Designing a minibinder for an XRE family transcriptional regulator

How does a small protein hold on to a surface that is part grease and part charge? This site, on an XRE family transcriptional regulator from Hyphomicrobiales, mixes helices bearing valine, leucine and phenylalanine with charged side chains and loops of exposed backbone. A binder has to cover the nonpolar parts while giving any polar groups it buries a substitute for water.

The target sequence: MEARKLVGWNVRRLRVAEPYTIEELAEKAGVDGSFLARLERGQVNVGVVILDRLRRALGVRLTELFVEPAPGEKPPRPLPPGRRPRQSKSARR

The starting binder, 94 residues long: GDDDDDEDNKIYLFKVRNKKTGKTYYVLFITEKDDDGEDYLEMIIFDEDDEKIFFEAYDDDLSPDDAAKLALLTLAEIFNADVSDLEVYVLYAN

A model of the two together, with the target as the first chain:
Amino acid sequence: MEARKLVGWNVRRLRVAEPYTIEELAEKAGVDGSFLARLERGQVNVGVVILDRLRRALGVRLTELFVEPAPGEKPPRPLPPGRRPRQSKSARR
Amino acid sequence: GDDDDDEDNKIYLFKVRNKKTGKTYYVLFITEKDDDGEDYLEMIIFDEDDEKIFFEAYDDDLSPDDAAKLALLTLAEIFNADVSDLEVYVLYAN
């Protein structure tokens, strides 16, 4: 699988598993939300700094970003809206 | 449409095991472009505890075989180990 598609597939898989919305992961990783959305679709190259930020935000090892899907394995589906706690930045955020 | 989509960077990921110590390292190579549009190579080494233990940038692009050799030599130097005690496994290279 092409590198940017593999990374995007894994970032989406891991984000959905947490779960995080795109906005929540982007904020945690210090990246732009629309950049993250394109990254998950395999539409952008990522550098080592972005990879390191994402794996730290997801709480995974770097190798988790390069797990190849089984042949024919389908990508994870996006979570529907409302799966996460409502805004909770009341305390000192 | 998208006939010139060769902007994908190269990424190599290796697992290197020291047979004598049982320790494992992960070595990431990633190509990026500088401000002039020329490729350069970054290497990052992580230990089993996800700690970054080495980082270096290189002007040359490398084949996966040459990158694996560089990873082995670098780890041997860092840890004063025999290269013959290091085993490399390709986790990803495209």

All structures and binding effects here come from computation, with no experimental measurements behind them.

At the start, the binder's strands lay I11, L13, L28, I30, I44 and F46 across a patch formed by the target's A3, G47, V48, L62, T63 and F66. Binder loops meet the target's N45 and its arginines R55 and R61. Each design is built on the current lead and compared with it, beginning with this starting binder. Changes always refer to binder residues.

1. What happens when N9→D, E48→G, F55→L and Y92→E are made together? Predicted affinity decreases sharply, and the model cannot place the binder reliably. In the lead, the binder's N9 hydrogen bonds to the target's N45 and V46, and the backbone of its E48 bonds to target R61, while its F55 makes no lasting contact. Binder Y92, on the fifth strand, bonds to the backbone of target M1 and A3 and rests against A3, L6 and F66. Glutamate seems a poor substitute for that ring, but the changes cannot be judged separately.

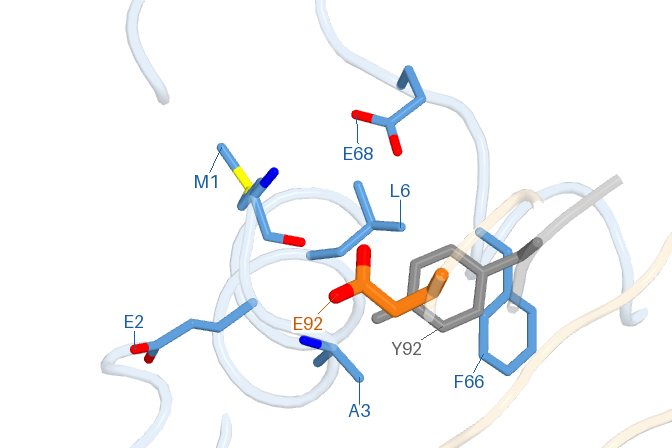
Y92→E beside target M1, A3, L6 and F66, with the old side chain in gray, the new one in orange and target residues in blue. These views use one predicted model apiece and draw its polar contacts as dashes; the discussion ignores those that don't recur across predictions.

2. How does the third strand respond to I44→V and F46→L? Predicted affinity stays about level, and the lead is unchanged. The binder's I44 lies against target V48 and its F46 against target L62, whereas the smaller replacements only graze those partners. Neither original contact appears to contribute much in this form.

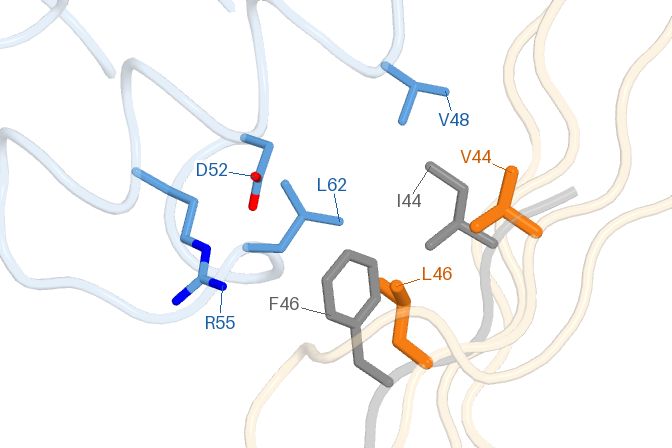
I44→V and F46→L near target V48, D52, R55 and L62.

3. What does K10→R do on the first strand? It increases predicted affinity, and this design becomes the current lead. Both side chains are positively charged, and neither keeps up a contact with the target. Nearby, the binder's D8 stops nestling against target R4. The contacts do not explain the gain.

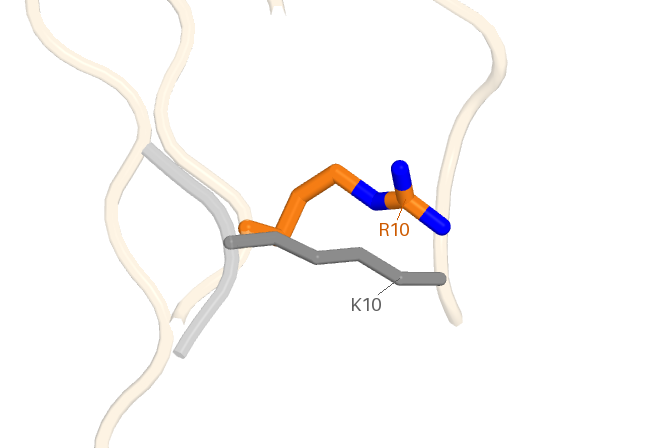
K10→R, with no target residue close enough to be drawn.

4. What about N9→V, in the loop just before that strand? The result is a large decrease in predicted affinity, with no dependable bound arrangement. In the lead, the binder's N9 sits against target N45 and hydrogen bonds to it through both backbone and side chain, also reaching the backbone of target V46. Valine has no amide to donate or accept such bonds, and its branching restricts the backbone. This lone change suggests that the asparagine anchors the loop.

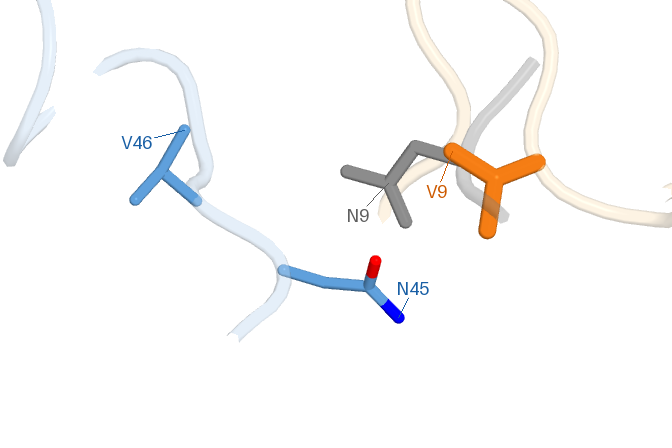
N9→V next to target N45 and V46.

5. How do E7→M, N9→E, I11→Y and F46→N fare as a set? Predicted affinity again decreases steeply, and the binder's placement becomes uncertain. The changes touch both loop residues that bond to target N45, along with the binder's I11, which covers target A3 and F66, and its F46, which covers target L62. Replacing the anchoring amide could be enough, though adding polar groups over the nonpolar patch may also cost something.

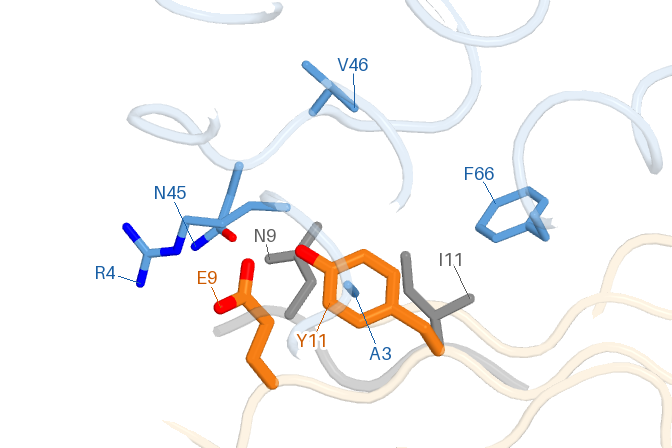
I11→Y and N9→E, laid onto the earlier design's pose, near target A3, R4, N45, V46 and F66.

6. What comes of pairing G1→S with N9→V? Predicted affinity decreases by a wide margin, leaving no trustworthy model of the complex. The binder's G1, at the tip of the chain, has no regular partner on the target. The likely cause is the loss of the N9 amide from beside target N45 and V46, since valine alone gives the same result in design 4.

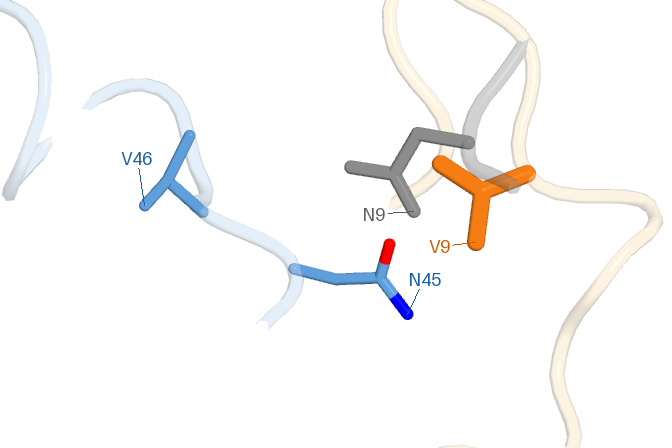
N9→V with target N45 and V46.

7. How does the same loop take E7→L and D8→E? There is a large decrease in predicted affinity, and the model settles on no clear binding position. In the lead, the backbone of binder E7 bonds to target N45. Binder D8 bonds to the backbone of target A3 and R4 and forms a salt bridge with R4, although it also lies near the like charge of target E2. Leucine keeps the backbone groups and glutamate keeps the charge, so a disturbed loop shape is one possibility. Neither change is isolated.

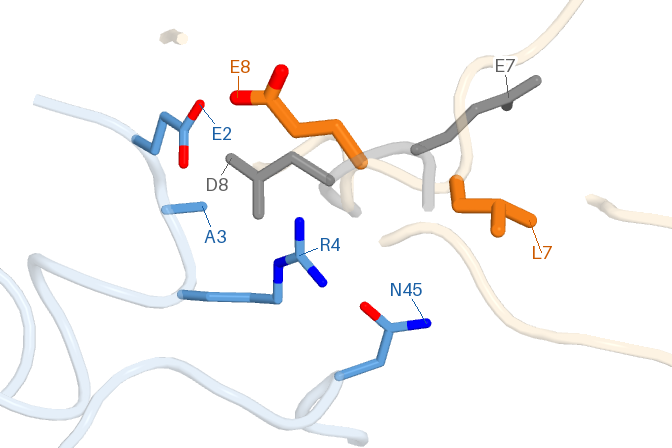
E7→L and D8→E near target E2, A3, R4 and N45.

8. And D8→P on its own? Predicted affinity holds roughly steady, so the lead stays. Proline gives up the aspartate's hydrogen bonds and its salt bridge to target R4, and simply leans against target E2. Relief from charge repulsion with E2, or a stiffer loop, may offset those losses. The aspartate's polar contacts look dispensable.

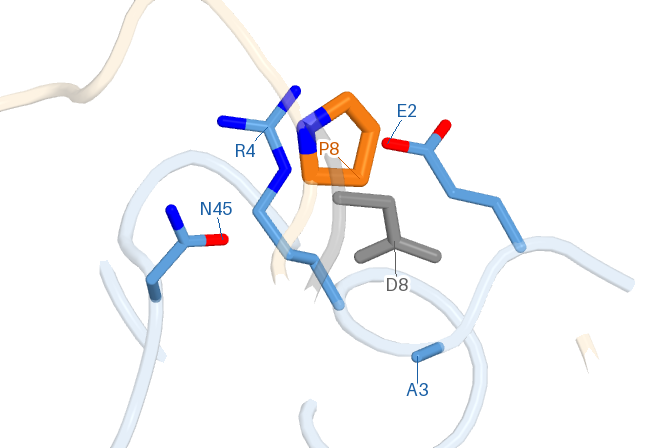
D8→P among target E2, A3, R4 and N45.

9. What does I44→A do to the third strand's fit? Predicted affinity increases, making this the current lead. Alanine still reaches target V48 with just a methyl group. Meanwhile the binder's L28 picks up contacts with target V48 and F66, and its E32 shifts a hydrogen bond from the backbone of target V48 to that of G47. The small side chain probably lets neighboring residues settle onto the patch, a benefit not seen with the intermediate valine in design 2, where position 46 also changes.

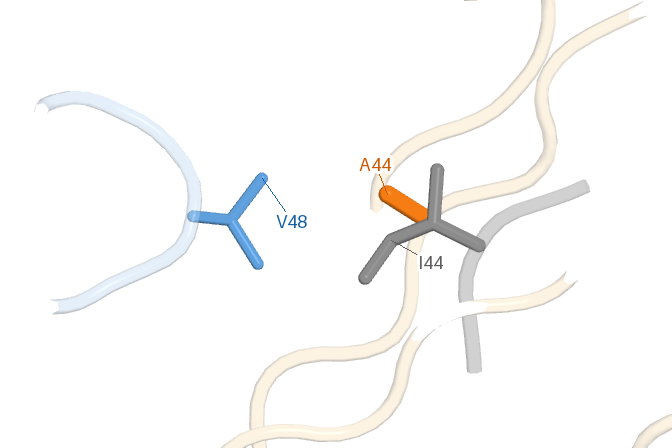
I44→A facing target V48.

10. Where do D8→M and L13→W take the design? To a large decrease in predicted affinity. On the first strand, binder L13 touches target F66, while tryptophan spreads over L62, T63 and F66 and hydrogen bonds to T63. However, the binder's Y26, L28 and Y92 lose their contacts with those same residues, which suggests that the big ring displaces its neighbors. Methionine also drops the bonds from binder D8 to target A3 and R4 and only brushes N45, so the tryptophan may not be solely responsible.

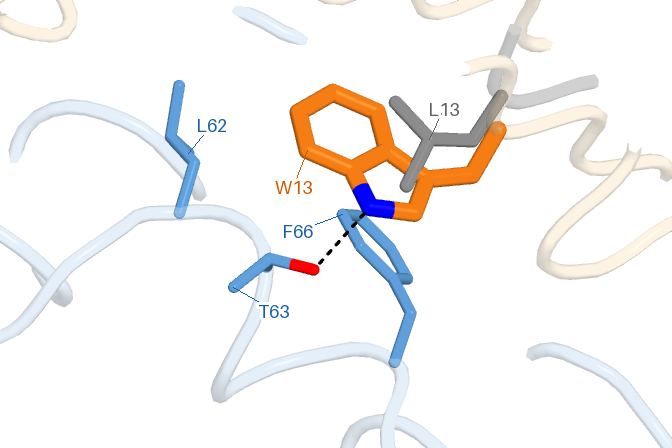
L13→W against target L62, T63 and F66.

11. How does N9→V behave now that the lead carries A44? Predicted affinity decreases, though less drastically than before. This time there is a bound model to inspect: valine sits against target R4 and N45, but the hydrogen bonds to N45 and V46 are gone. The neighboring binder D8 also loses its bonds to the backbone of target A3 and R4. Nonpolar contact apparently cannot replace the asparagine's directional bonds.

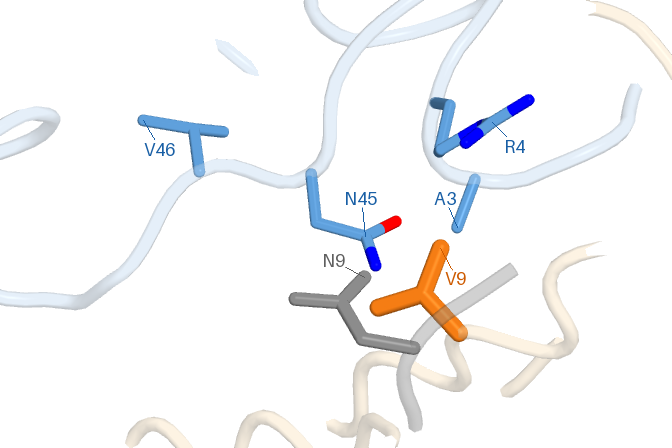
N9→V near target A3, R4, N45 and V46.

12. What if D6→S, D8→P, N9→V and I30→V come together? The combination decreases predicted affinity. Binder positions 6 and 8 drift out of contact, valine at 9 again touches target R4 and N45 without hydrogen bonding, and binder E7 loses its backbone bond to N45. On the second strand, the shorter V30 keeps target V48 but no longer reaches G47. The outcome resembles N9→V alone, so it says little about the other changes.

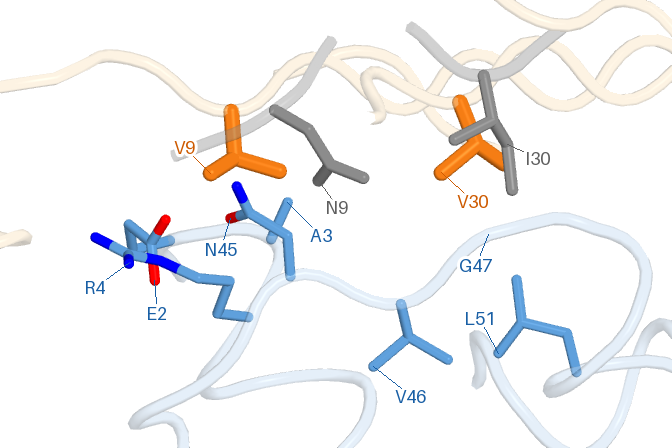
N9→V and I30→V with target residues including R4, N45, V46, G47 and L51.

13. What is the effect of I11→M with F46→W? An increase in predicted affinity makes this design the current lead. Methionine, longer and more flexible than isoleucine, keeps target A3 and F66 and extends to V7 and L51. Tryptophan keeps target L62, adds V48 and D52, and hydrogen bonds to D52. Its indole, a nonpolar ring with an NH donor, seems well suited to the border between grease and charge. Either change, or both, could account for the gain.

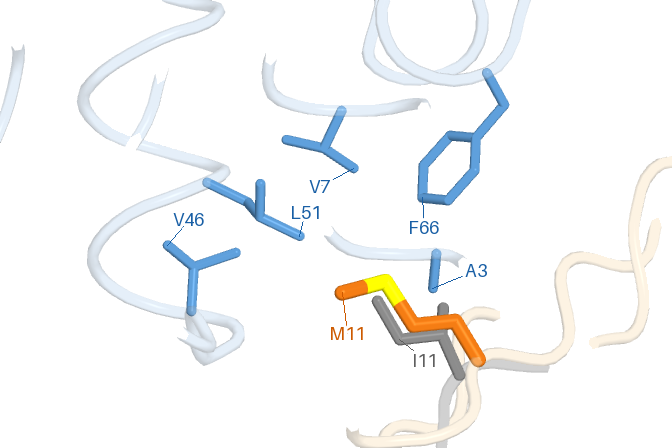
I11→M among target A3, V7, V46, L51 and F66.

14. How do D8→P, T24→S, M43→F and N94→Q work out? Predicted affinity increases, and all four pass into the current lead. Proline rests against target E2 and R4, removing both a repulsion and a salt bridge. Binder positions 24 and 43, on the second and third strands, have no sustained target contact before or after. The terminal Q94 loses the asparagine's bond to the backbone of target M1, while binder F55 gains contact with target V49. With proline neutral in design 8, the contacts offer no clear source for the improvement.

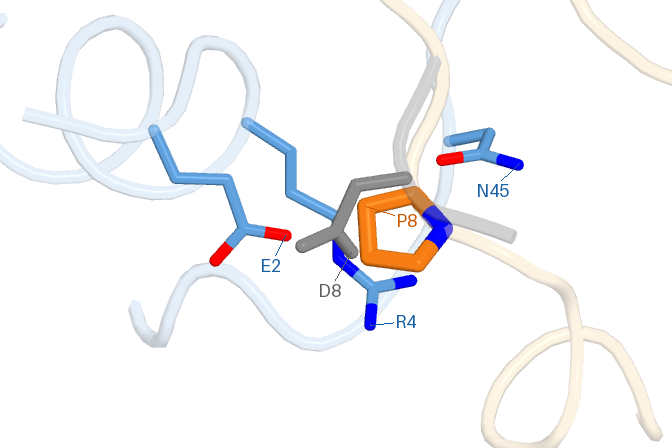
D8→P near target E2, R4 and N45.

15. What follows from D3→L and A44→F? Predicted affinity decreases strongly. Binder position 3, in the opening loop, only skims the target with either side chain. Phenylalanine at 44 reaches target L62 as well as V48, but binder L28 loses L62, W46 loses V48 and Y26 loses target R61. A new salt bridge from binder D50 to target R55 does not compensate. Crowding at 44 is the likelier cause, consistent with the gain from alanine, although the change is not tested alone.

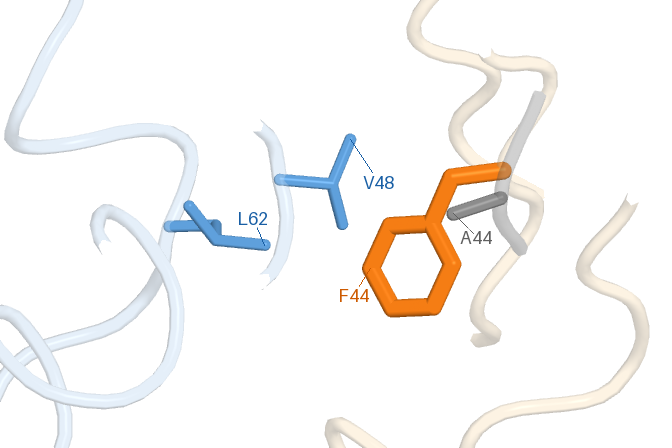
A44→F by target V48 and L62.

16. What do the loop changes D6→K and K52→I bring? Little movement in predicted affinity, and the lead stands. Binder position 6 remains at the fringe of target R4 and N45 despite its reversed charge. At binder position 52, isoleucine trades the lysine's salt bridge with target D52 for simple contact. That bridge appears optional, perhaps because water competes for both charges.

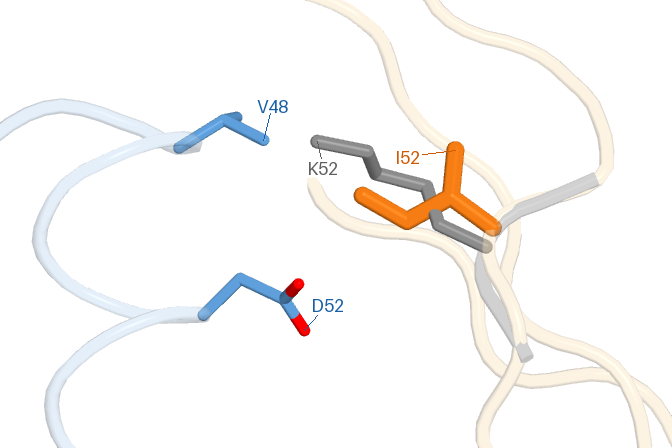
K52→I near target V48 and D52.

17. What about G1→S with D61→S? Predicted affinity is essentially unchanged, and neither change is kept. Both positions lie in binder loops and make no consistent contact with the target before or after, which fits the flat result.

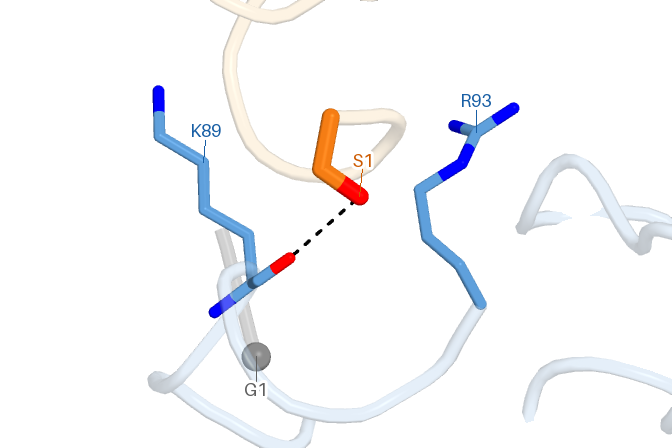
G1→S near target K89 and R93, with the old binder laid onto the new pose.

The best design overall is design 14, which carries D8→P, K10→R, I11→M, T24→S, M43→F, I44→A, F46→W and N94→Q. Its predicted affinity is far higher than the starting binder's, and its interface is modelled with confidence.

Its sequence: GDDDDDEPNRMYLFKVRNKKTGKSYYVLFITEKDDDGEDYLEFAIWDEDDEKIFFEAYDDDLSPDDAAKLALLTLAEIFNADVSDLEVYVLYAQ

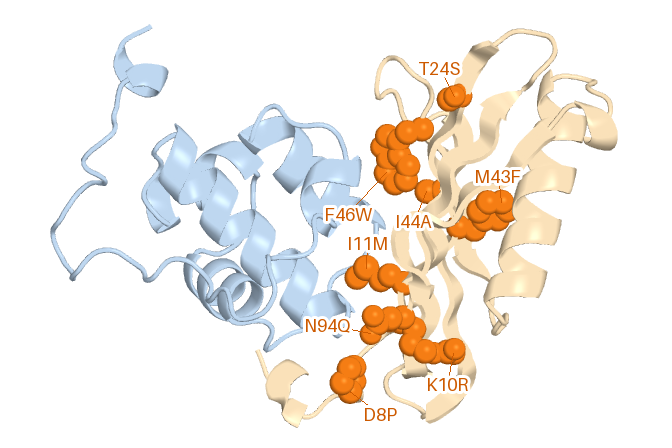
The final complex, with the target in pale blue, the binder in pale orange and side chains that differ from the start as orange spheres.

So what does this target want from a binder? The predictions favor asparagine at binder position 9, hydrogen bonding to the target's N45 and V46 loop, with the backbone of binder E7 alongside. Every design that replaces this asparagine loses predicted affinity.

Over the nonpolar patch, they favor side chains sized to fit together: a small alanine at binder position 44 against target V48 and, as a pair, a flexible methionine at 11 reaching target V7 and L51 and a tryptophan at 46 bonding to target D52. The binder's L13, L28, I30 and Y92 complete the cover, while its Y26, E48 and D50 meet target R61, though none of these is tested alone.

The predictions argue against large aromatic rings at binder positions 13 and 44, which appear in designs where neighbors lose their contacts. The salt bridges from binder positions 8 and 52 seem negotiable. The priority is to preserve the loop's hydrogen bonds at position 9 and fill the patch without crowding it.